# Fitting a minibinder to a helix and strand of an archaeal nuclease

The surface this binder covered was formed mainly by a helix and a neighbouring strand, with hydrophobic side chains in the middle and charged ones around the rim. It belonged to an archaeal GIY-YIG nuclease family protein, and the 80-residue minibinder lay across it with its third and fourth helices.

Target sequence, possibly one domain of the protein: MDVMVEDDSYLGSLRGVYVLVLRFLKDVAVRVGSLGEVRFNFGYYGYVGSGMGRGASSLFGRIRRHLSNSKLIFWHIDYVTSLDEVKVAAVFFAESGTRLEHAVSKALKAVGAIVVRGFGSSDCDEGCGGHMFFIGNSLEEAFSTIFNAFKKLGIESKVLSFPKEAW

Starting binder: SLKELIMKRFGVPEEEAKKFAEEFFNAPHLKDKLIEAMIKLAKELRKEGEKRGMSEEEIERNIEVLIQYLTALIPALISQ

Computed backbone of the complex, before any changes:
């Protein structure tokens, strides 16, 4: 449990922005805290987040938390990632000393991603509408959408992909 | 060779595998170009699968395997 929260680890000191690529294996409706029932279509969604602290709050601490099967439900995204119908297919990320999740969310909107309004936006006022986006019907379309968003910002991204074992 | 690996493992036509390998060789220092080339190759894999009459499930699986292979294994192959 505490391995991911140690401030002195190399991975626990990296800061930046990420986009989770989520595969929805079918249409789902899920109750997301105070948002109520939120519907997601079959296909690919991108969730934008950041890790600007250390340990569990670092870039990789946040990414690793989203990959965990044994976590408390705390954020809107936790309701979604705990569903058997939803898999984390990949993550795009970039190291940054400044908070970029709103800029990335705006760039996703600008390149045609469709926002899930109000999702993950407790600290997003104007301009982005939310941090969850429909990004395509296929993996390559989803990757193209996110790549184009990072390219629009002039940010070099990196990508990790994950096997689909639960299908 | 990278071209031959892509052809043998994923069934990509030789011309498209050659284009990917040439782009990879000519821009190994530019990660954006590698990601862009990977996306283009994945789109060609879908196009070929549709031409061959493969199901959407088969096409999607092949694309997932290709992307996983390229994102996880290409740095290891280059370092040898």
């Amino acid at each position: 449990m505490d391995v991911m929260v140690e401030d002195d680890s190399y991975l626990g000191s990296l800061r930046g922005v990420y986009v989770l690529v989520l595969r929805f294996l079918k249409d789902v409706a899920v109750r997301v805290g105070s948002l109520g029932e939120v519907r997601f279509n079959f296909g690919y969604y991108g969730y934008v987040g950041s890790g600007m602290g250390r340990g569990a709050s670092s870039l990789f601490g946040r990414i690793r938390r989203h990959l965990s099967n044994s976590k408390l439900i705390f954020w809107h995204i936790d309701y979604v990632t705990s569903l058997d119908e939803v898999k984390v297919a990949a993550v795009f990320f970039a190291e940054s000393g400044t908070r970029l999740e709103h800029a990335v969310s705006k760039a996703l909107k600008a390149v045609g991603a469709i926002v899930v309004r109000g999702f993950g936006s407790s600290d997003c006022d104007e301009g982005c509408g939310g941090h969850m986006f429909f990004i395509g019907n296929s993996l390559e379309e989803a990757f193209s959408t996110i790549f184009n968003a990072f390219k629009k910002l002039g940010i070099e991204s990196k990508v990790l992909s994950f096997p689909k074992e639960a299908w | 060779s990278l071209k031959e690996l892509i052809m043998k493992r994923f069934g990509v036509p030789e011309e498209e595998a050659k284009k990917f390998a040439e782009e990879f060789f000519n821009a190994p220092h530019l990660k954006d170009k590698l990601i862009e080339a990977m996306i283009k190759l994945a789109k060609e894999l879908r196009k070929e699968g549709e031409k061959r009459g493969m199901s959407e499930e088969e096409i999607e699986r092949n694309i997932e395997v290709l992307i996983q292979y390229l994102t996880a294994l290409i740095p290891a192959l280059i370092s040898q």

All structures and binding changes here were predicted by computation, not observed in an experiment. Each variant was built from, and compared with, the best design up to that point, called the parent sequence. Substitutions always refer to the binder.

## Helix 3 and the charged rim

With D32N, predicted binding stayed put. Binder D32, on helix 3, had rested against target F147 and E156, close to the latter's negative charge. Asparagine kept that packing, removed the like-charge pairing and hydrogen bonded to target S157. The tidier chemistry brought no clear gain, and the parent sequence stood.

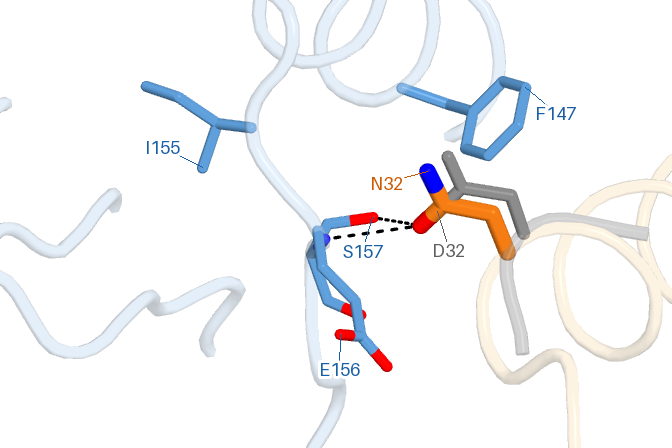
D32N beside target F147, E156 and S157, with the old side chain gray, the new one orange and target residues blue. Only one of the repeated predictions is pictured each time, with dashes for its possible hydrogen bonds; the text follows the consensus of the predictions, so the two can differ.

Applied to this binder, D32N + E60M was predicted to be highly detrimental to binding. The variant had no reliable placement on the target. Since D32N alone had been neutral, suspicion fell on E60M in helix 4: methionine could not replace the glutamate's hydrogen bond to target Y44.

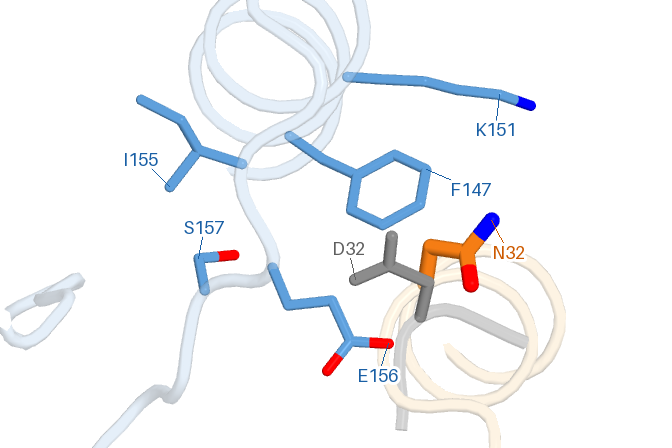
D32N near target F147, E156 and S157, with the variant laid onto the earlier design's pose.

K31A + D32S + E36N, compared with the parent sequence, was predicted to reduce affinity. It removed a positive charge near target K158 and shortened binder side chains that had leaned on target F147. Lost packing may have outweighed any charge relief, but the pose was too uncertain to tell.

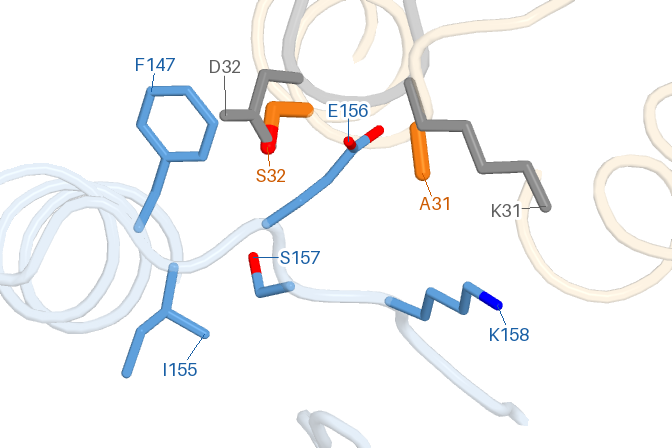
K31A and D32S near target F147, E156 and K158.

With K31Q + D32N + K43R, predicted binding went up. Binder Q31 lay against target K158 without lysine's like charge, and N32 hydrogen bonded to the backbone of target S157. Where binder K43 had rested on target E140, arginine made a salt bridge to target E141 and a hydrogen bond to S144.

The binder also shifted, bringing its F25 against target K158 and its A42 against target E140. Better charge matching at both ends of helix 3 was a plausible reason for the gain, though no substitution could be credited alone. This variant became the parent sequence.

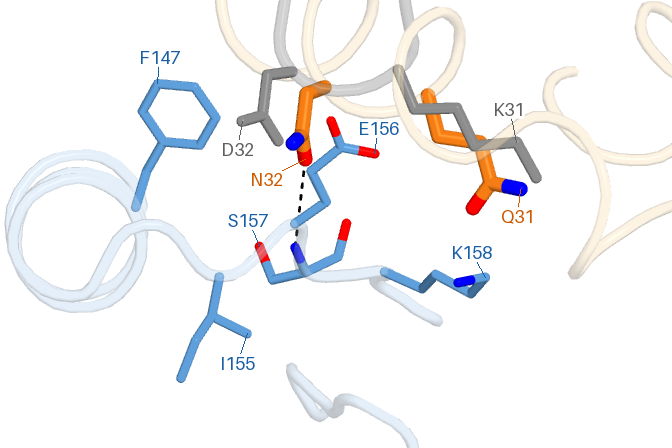
K31Q and D32N beside target F147, E156, S157 and K158.

## Behind and beside the contact face

F20H + I78V was predicted to be beneficial for binding. Neither position, in helices 2 and 4 respectively, touched the target steadily before or after. Elsewhere, binder Q31 took over from H29 in making a backbone hydrogen bond to target E156, and binder I63 moved from target E140 to L139. These small rearrangements did not clearly explain the gain. Both substitutions were carried forward.

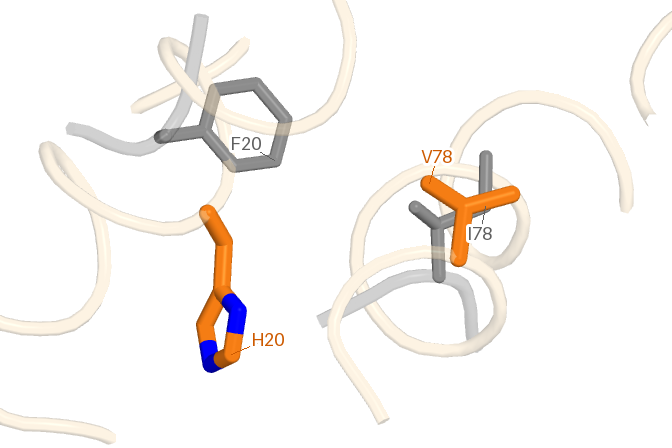
F20H and I78V, with no target residue close enough to be drawn.

R61E was predicted to reduce affinity relative to the new parent sequence. This helix 4 position had no lasting target contact with either side chain, yet the pose moved and binder I63 came off target L139. The charge reversal may have acted indirectly.

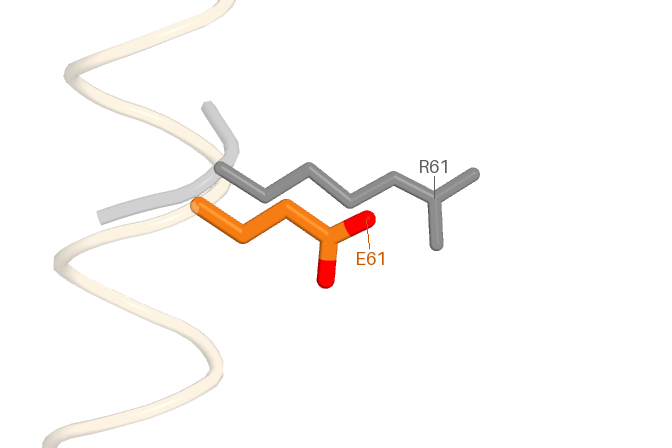
R61E, with no target residue near enough to appear.

For L2F + Q31E, predicted binding went down. Binder Q31 had packed against target K158 and made a backbone hydrogen bond to E156. Glutamate lost both and set a negative charge near that same E156, a likely source of repulsion. Binder F2 only grazed target L67 and F162, while the pose shifted and binder E60 lost its hydrogen bond to target Y44. Either substitution could have contributed.

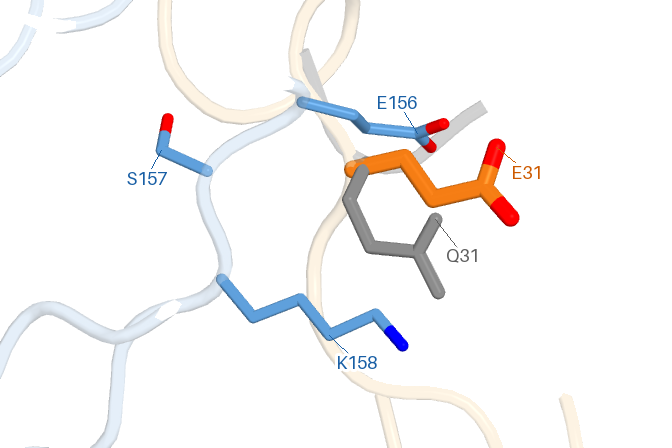
Q31E beside target E156, S157 and K158.

## Along the target helix

A21Q + R43Q + R46L was predicted to be very damaging to binding. No dependable pose emerged. In the parent sequence, binder R43 and R46 had formed salt bridges with target E141 and E140 respectively, while A21 had no steady contact. Stripping positive charge from opposite this acidic patch was the likeliest cause, although neither arginine was replaced alone.

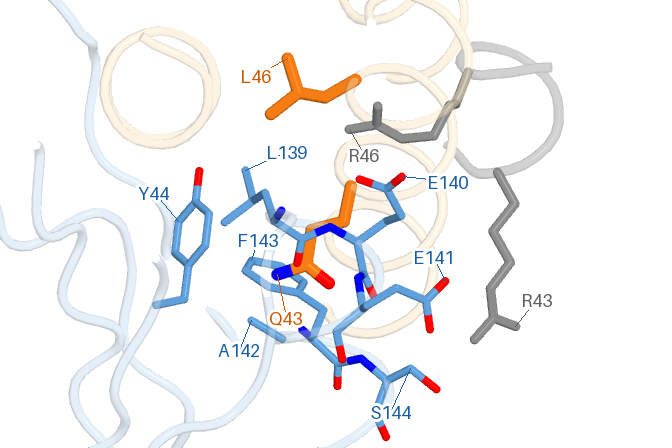
R43Q and R46L near target E140, E141 and S144, with the variant laid onto the earlier design's pose.

N32T + R43K + I67W was predicted to reduce affinity sharply. The binder could not be placed with confidence, so only the old contacts offered clues. Binder I67 had fitted against target L139 and F143, where tryptophan may have been too bulky. The other substitutions put polar links to target S157, E141 and S144 at risk.

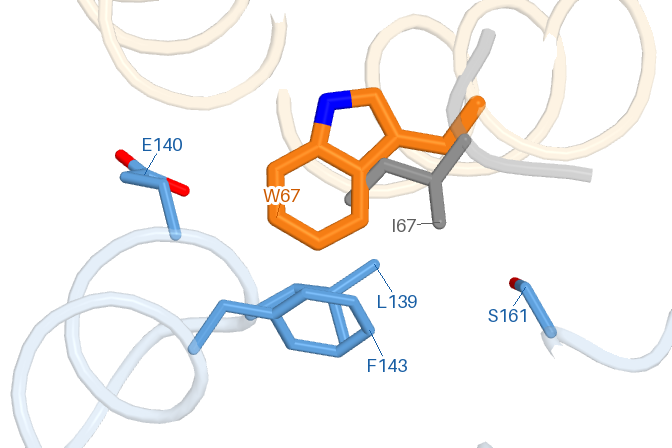
I67W beside target L139, E140, F143 and S161.

## The target strand and its flanking loops

With L30M + Q68R, predicted binding fell a long way. Binder Q68 had hydrogen bonded to the backbone of target F162 and lain against F162 and P163; the longer, charged arginine kept only the P163 contact. In the binder's loop, methionine gave up leucine's faint touch on target E156. Losing the glutamine's fit may have mattered, but the two effects were not separated.

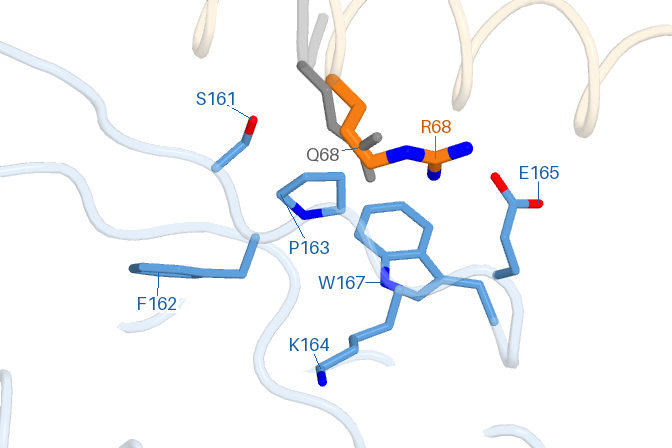
Q68R near target S161, F162, P163 and K164.

H29K + Q31P was predicted to be strongly detrimental to binding. Binder H29 had leaned on target E156, and Q31 had engaged target E156 and K158. The variant had no trustworthy pose. Proline lacks a backbone NH and restricts the chain's shape, so it may have disturbed the start of helix 3, though H29K could also have been responsible.

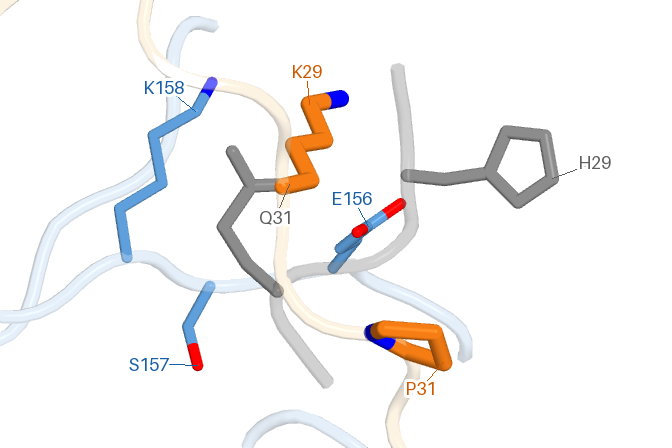
H29K and Q31P near target E156, S157 and K158, with the variant laid onto the earlier design's pose.

L5R + E36G was predicted to preserve affinity. Binder position 5 made no steady target contact either way, and glycine barely reached target F147, against which E36 had packed. That glutamate therefore seemed dispensable in this setting. The parent sequence was retained.

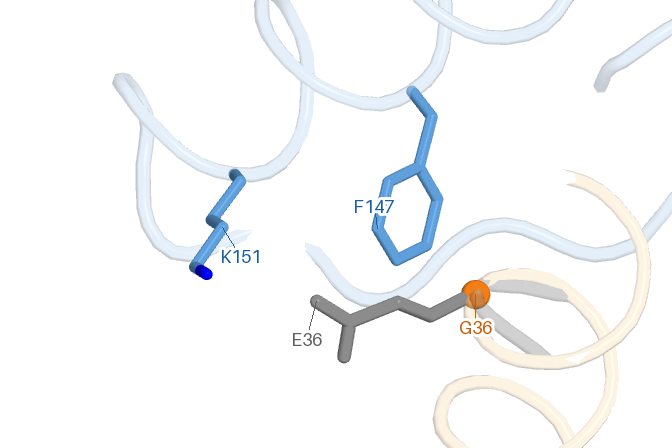
E36G near target F147 and K151.

With L30Q, predicted binding went up by a large margin. Leucine, in the loop before helix 3, had only brushed target E156, and glutamine made no steady contact at all. The changes appeared elsewhere: binder Q31 traded its backbone hydrogen bond with target E156 for a bond to the backbone of S157, binder I35 settled against that serine, and binder E60 gained packing on target Y44.

A polar residue may have let the loop seat helix 3 more favorably, but the contacts did not establish how. L30Q joined the parent sequence.

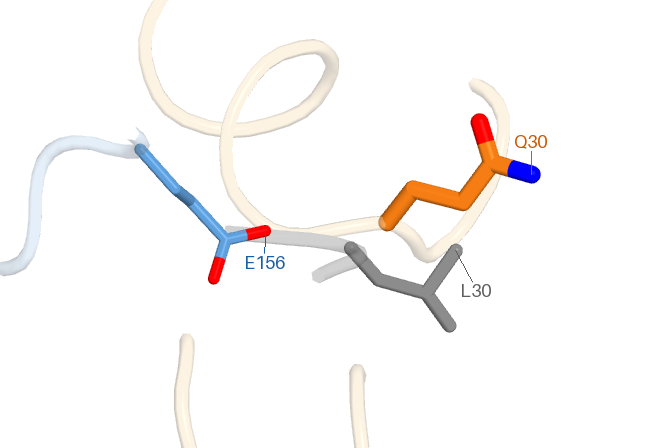
L30Q near target E156.

## The hydrophobic centre and its polar border

Applied to this parent sequence, E64Q + A72V was predicted to harm binding severely. Binder E64 had made a salt bridge to target R23 and a hydrogen bond to Y44. Neutral glutamine lost both and simply rested against target L139 and W167. Binder Q31, N32 and I35 also lost their hold on target S157. Binder position 72 had no steady contact, so the missing charge was the more direct explanation, though an indirect effect of valine remained possible.

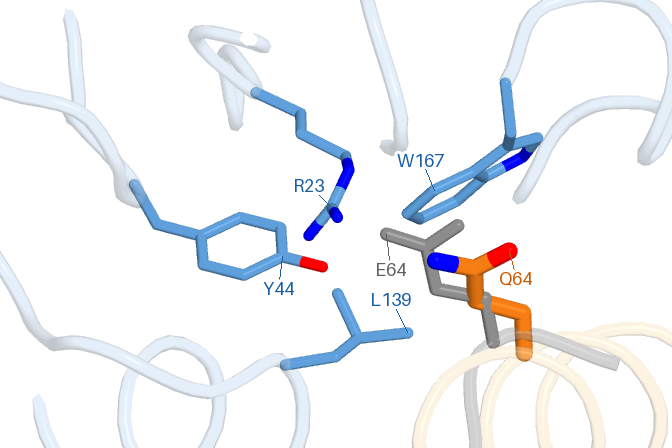
E64Q among target R23, Y44, L139 and W167.

A42S was predicted to leave affinity about the same. Alanine and serine both sat against target E140, and the added hydroxyl found no hydrogen bond partner on the target. Either small side chain seemed to fit, and the substitution was not kept.

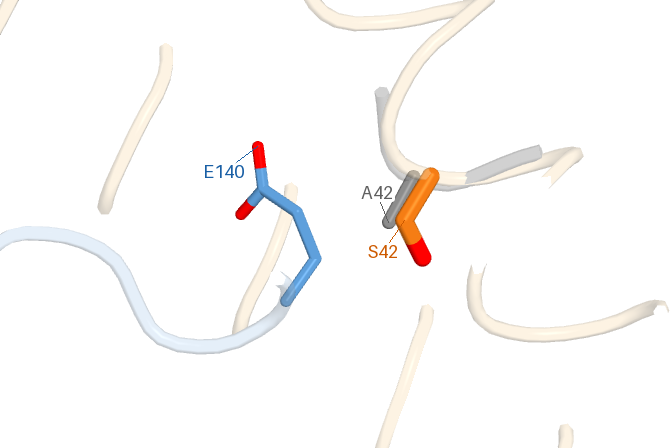
A42S beside target E140.

For I35W + I63F, predicted binding dropped steeply. Tryptophan kept isoleucine's contacts with target F147 and V159 and reached F92 and F143, but left S157. Binder F63 pressed on target E140, which I63 had only skimmed. Despite new polar links to target K151 and K164, binder I39 came off target F143, binder E64 came off target L139, and binder N32 lost its bond to target S157. The larger rings may have crowded out neighbours that already fitted well.

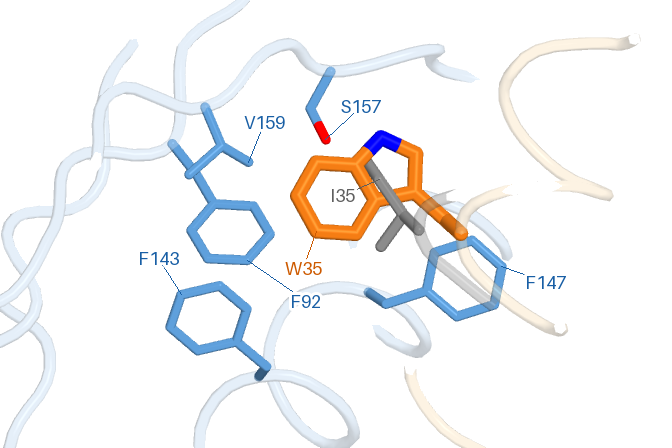
I35W among target F92, F143, F147, S157 and V159.

## The interface as a whole

The best design was the parent sequence that emerged with L30Q. It carried F20H + L30Q + K31Q + D32N + K43R + I78V and was predicted to bind far better than the starting binder.

Final binder: SLKELIMKRFGVPEEEAKKHAEEFFNAPHQQNKLIEAMIKLARELRKEGEKRGMSEEEIERNIEVLIQYLTALIPALVSQ

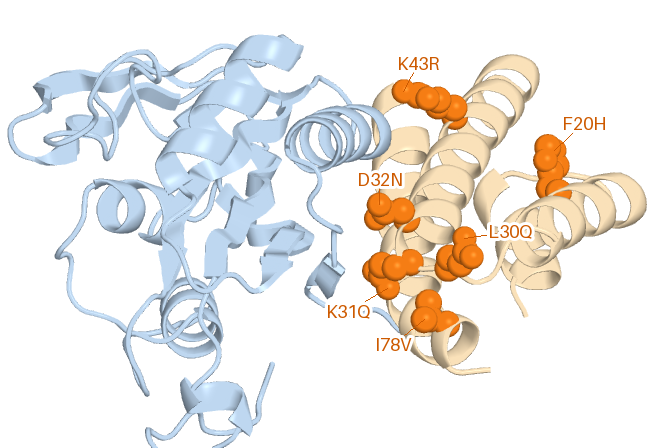
The final complex, with the target pale blue, the binder pale orange and side chains that differ from the start as orange spheres.

At the centre, the predictions favored medium-sized hydrophobic side chains: binder I35, M38, I39 and I67 covering target L139, F143, F147 and V159. Variants that brought large aromatic rings into this area fared much worse, though always with several substitutions at once.

Along the target strand and the loop before it, they favored neutral polar groups. Binder Q31 and N32 bonded to the backbone of target S157, while binder Q68 and T71 met target S161. Just off the interface, glutamine was strongly preferred to leucine at binder position 30, the only gain traced to a single substitution. Binder positions 36 and 42 tolerated the small residues glycine and serine.

Around the rest of the rim, they favored complementary charges and hydrogen bonds: binder R43 and R46 opposite target E141 and E140, binder E64 opposite target R23, and binder E60 and E64 at target Y44. Judging mostly from combined substitutions, the changes to avoid were neutralizing those binder residues, placing glutamate or proline at position 31 or arginine at 68, and adding bulk to the hydrophobic centre.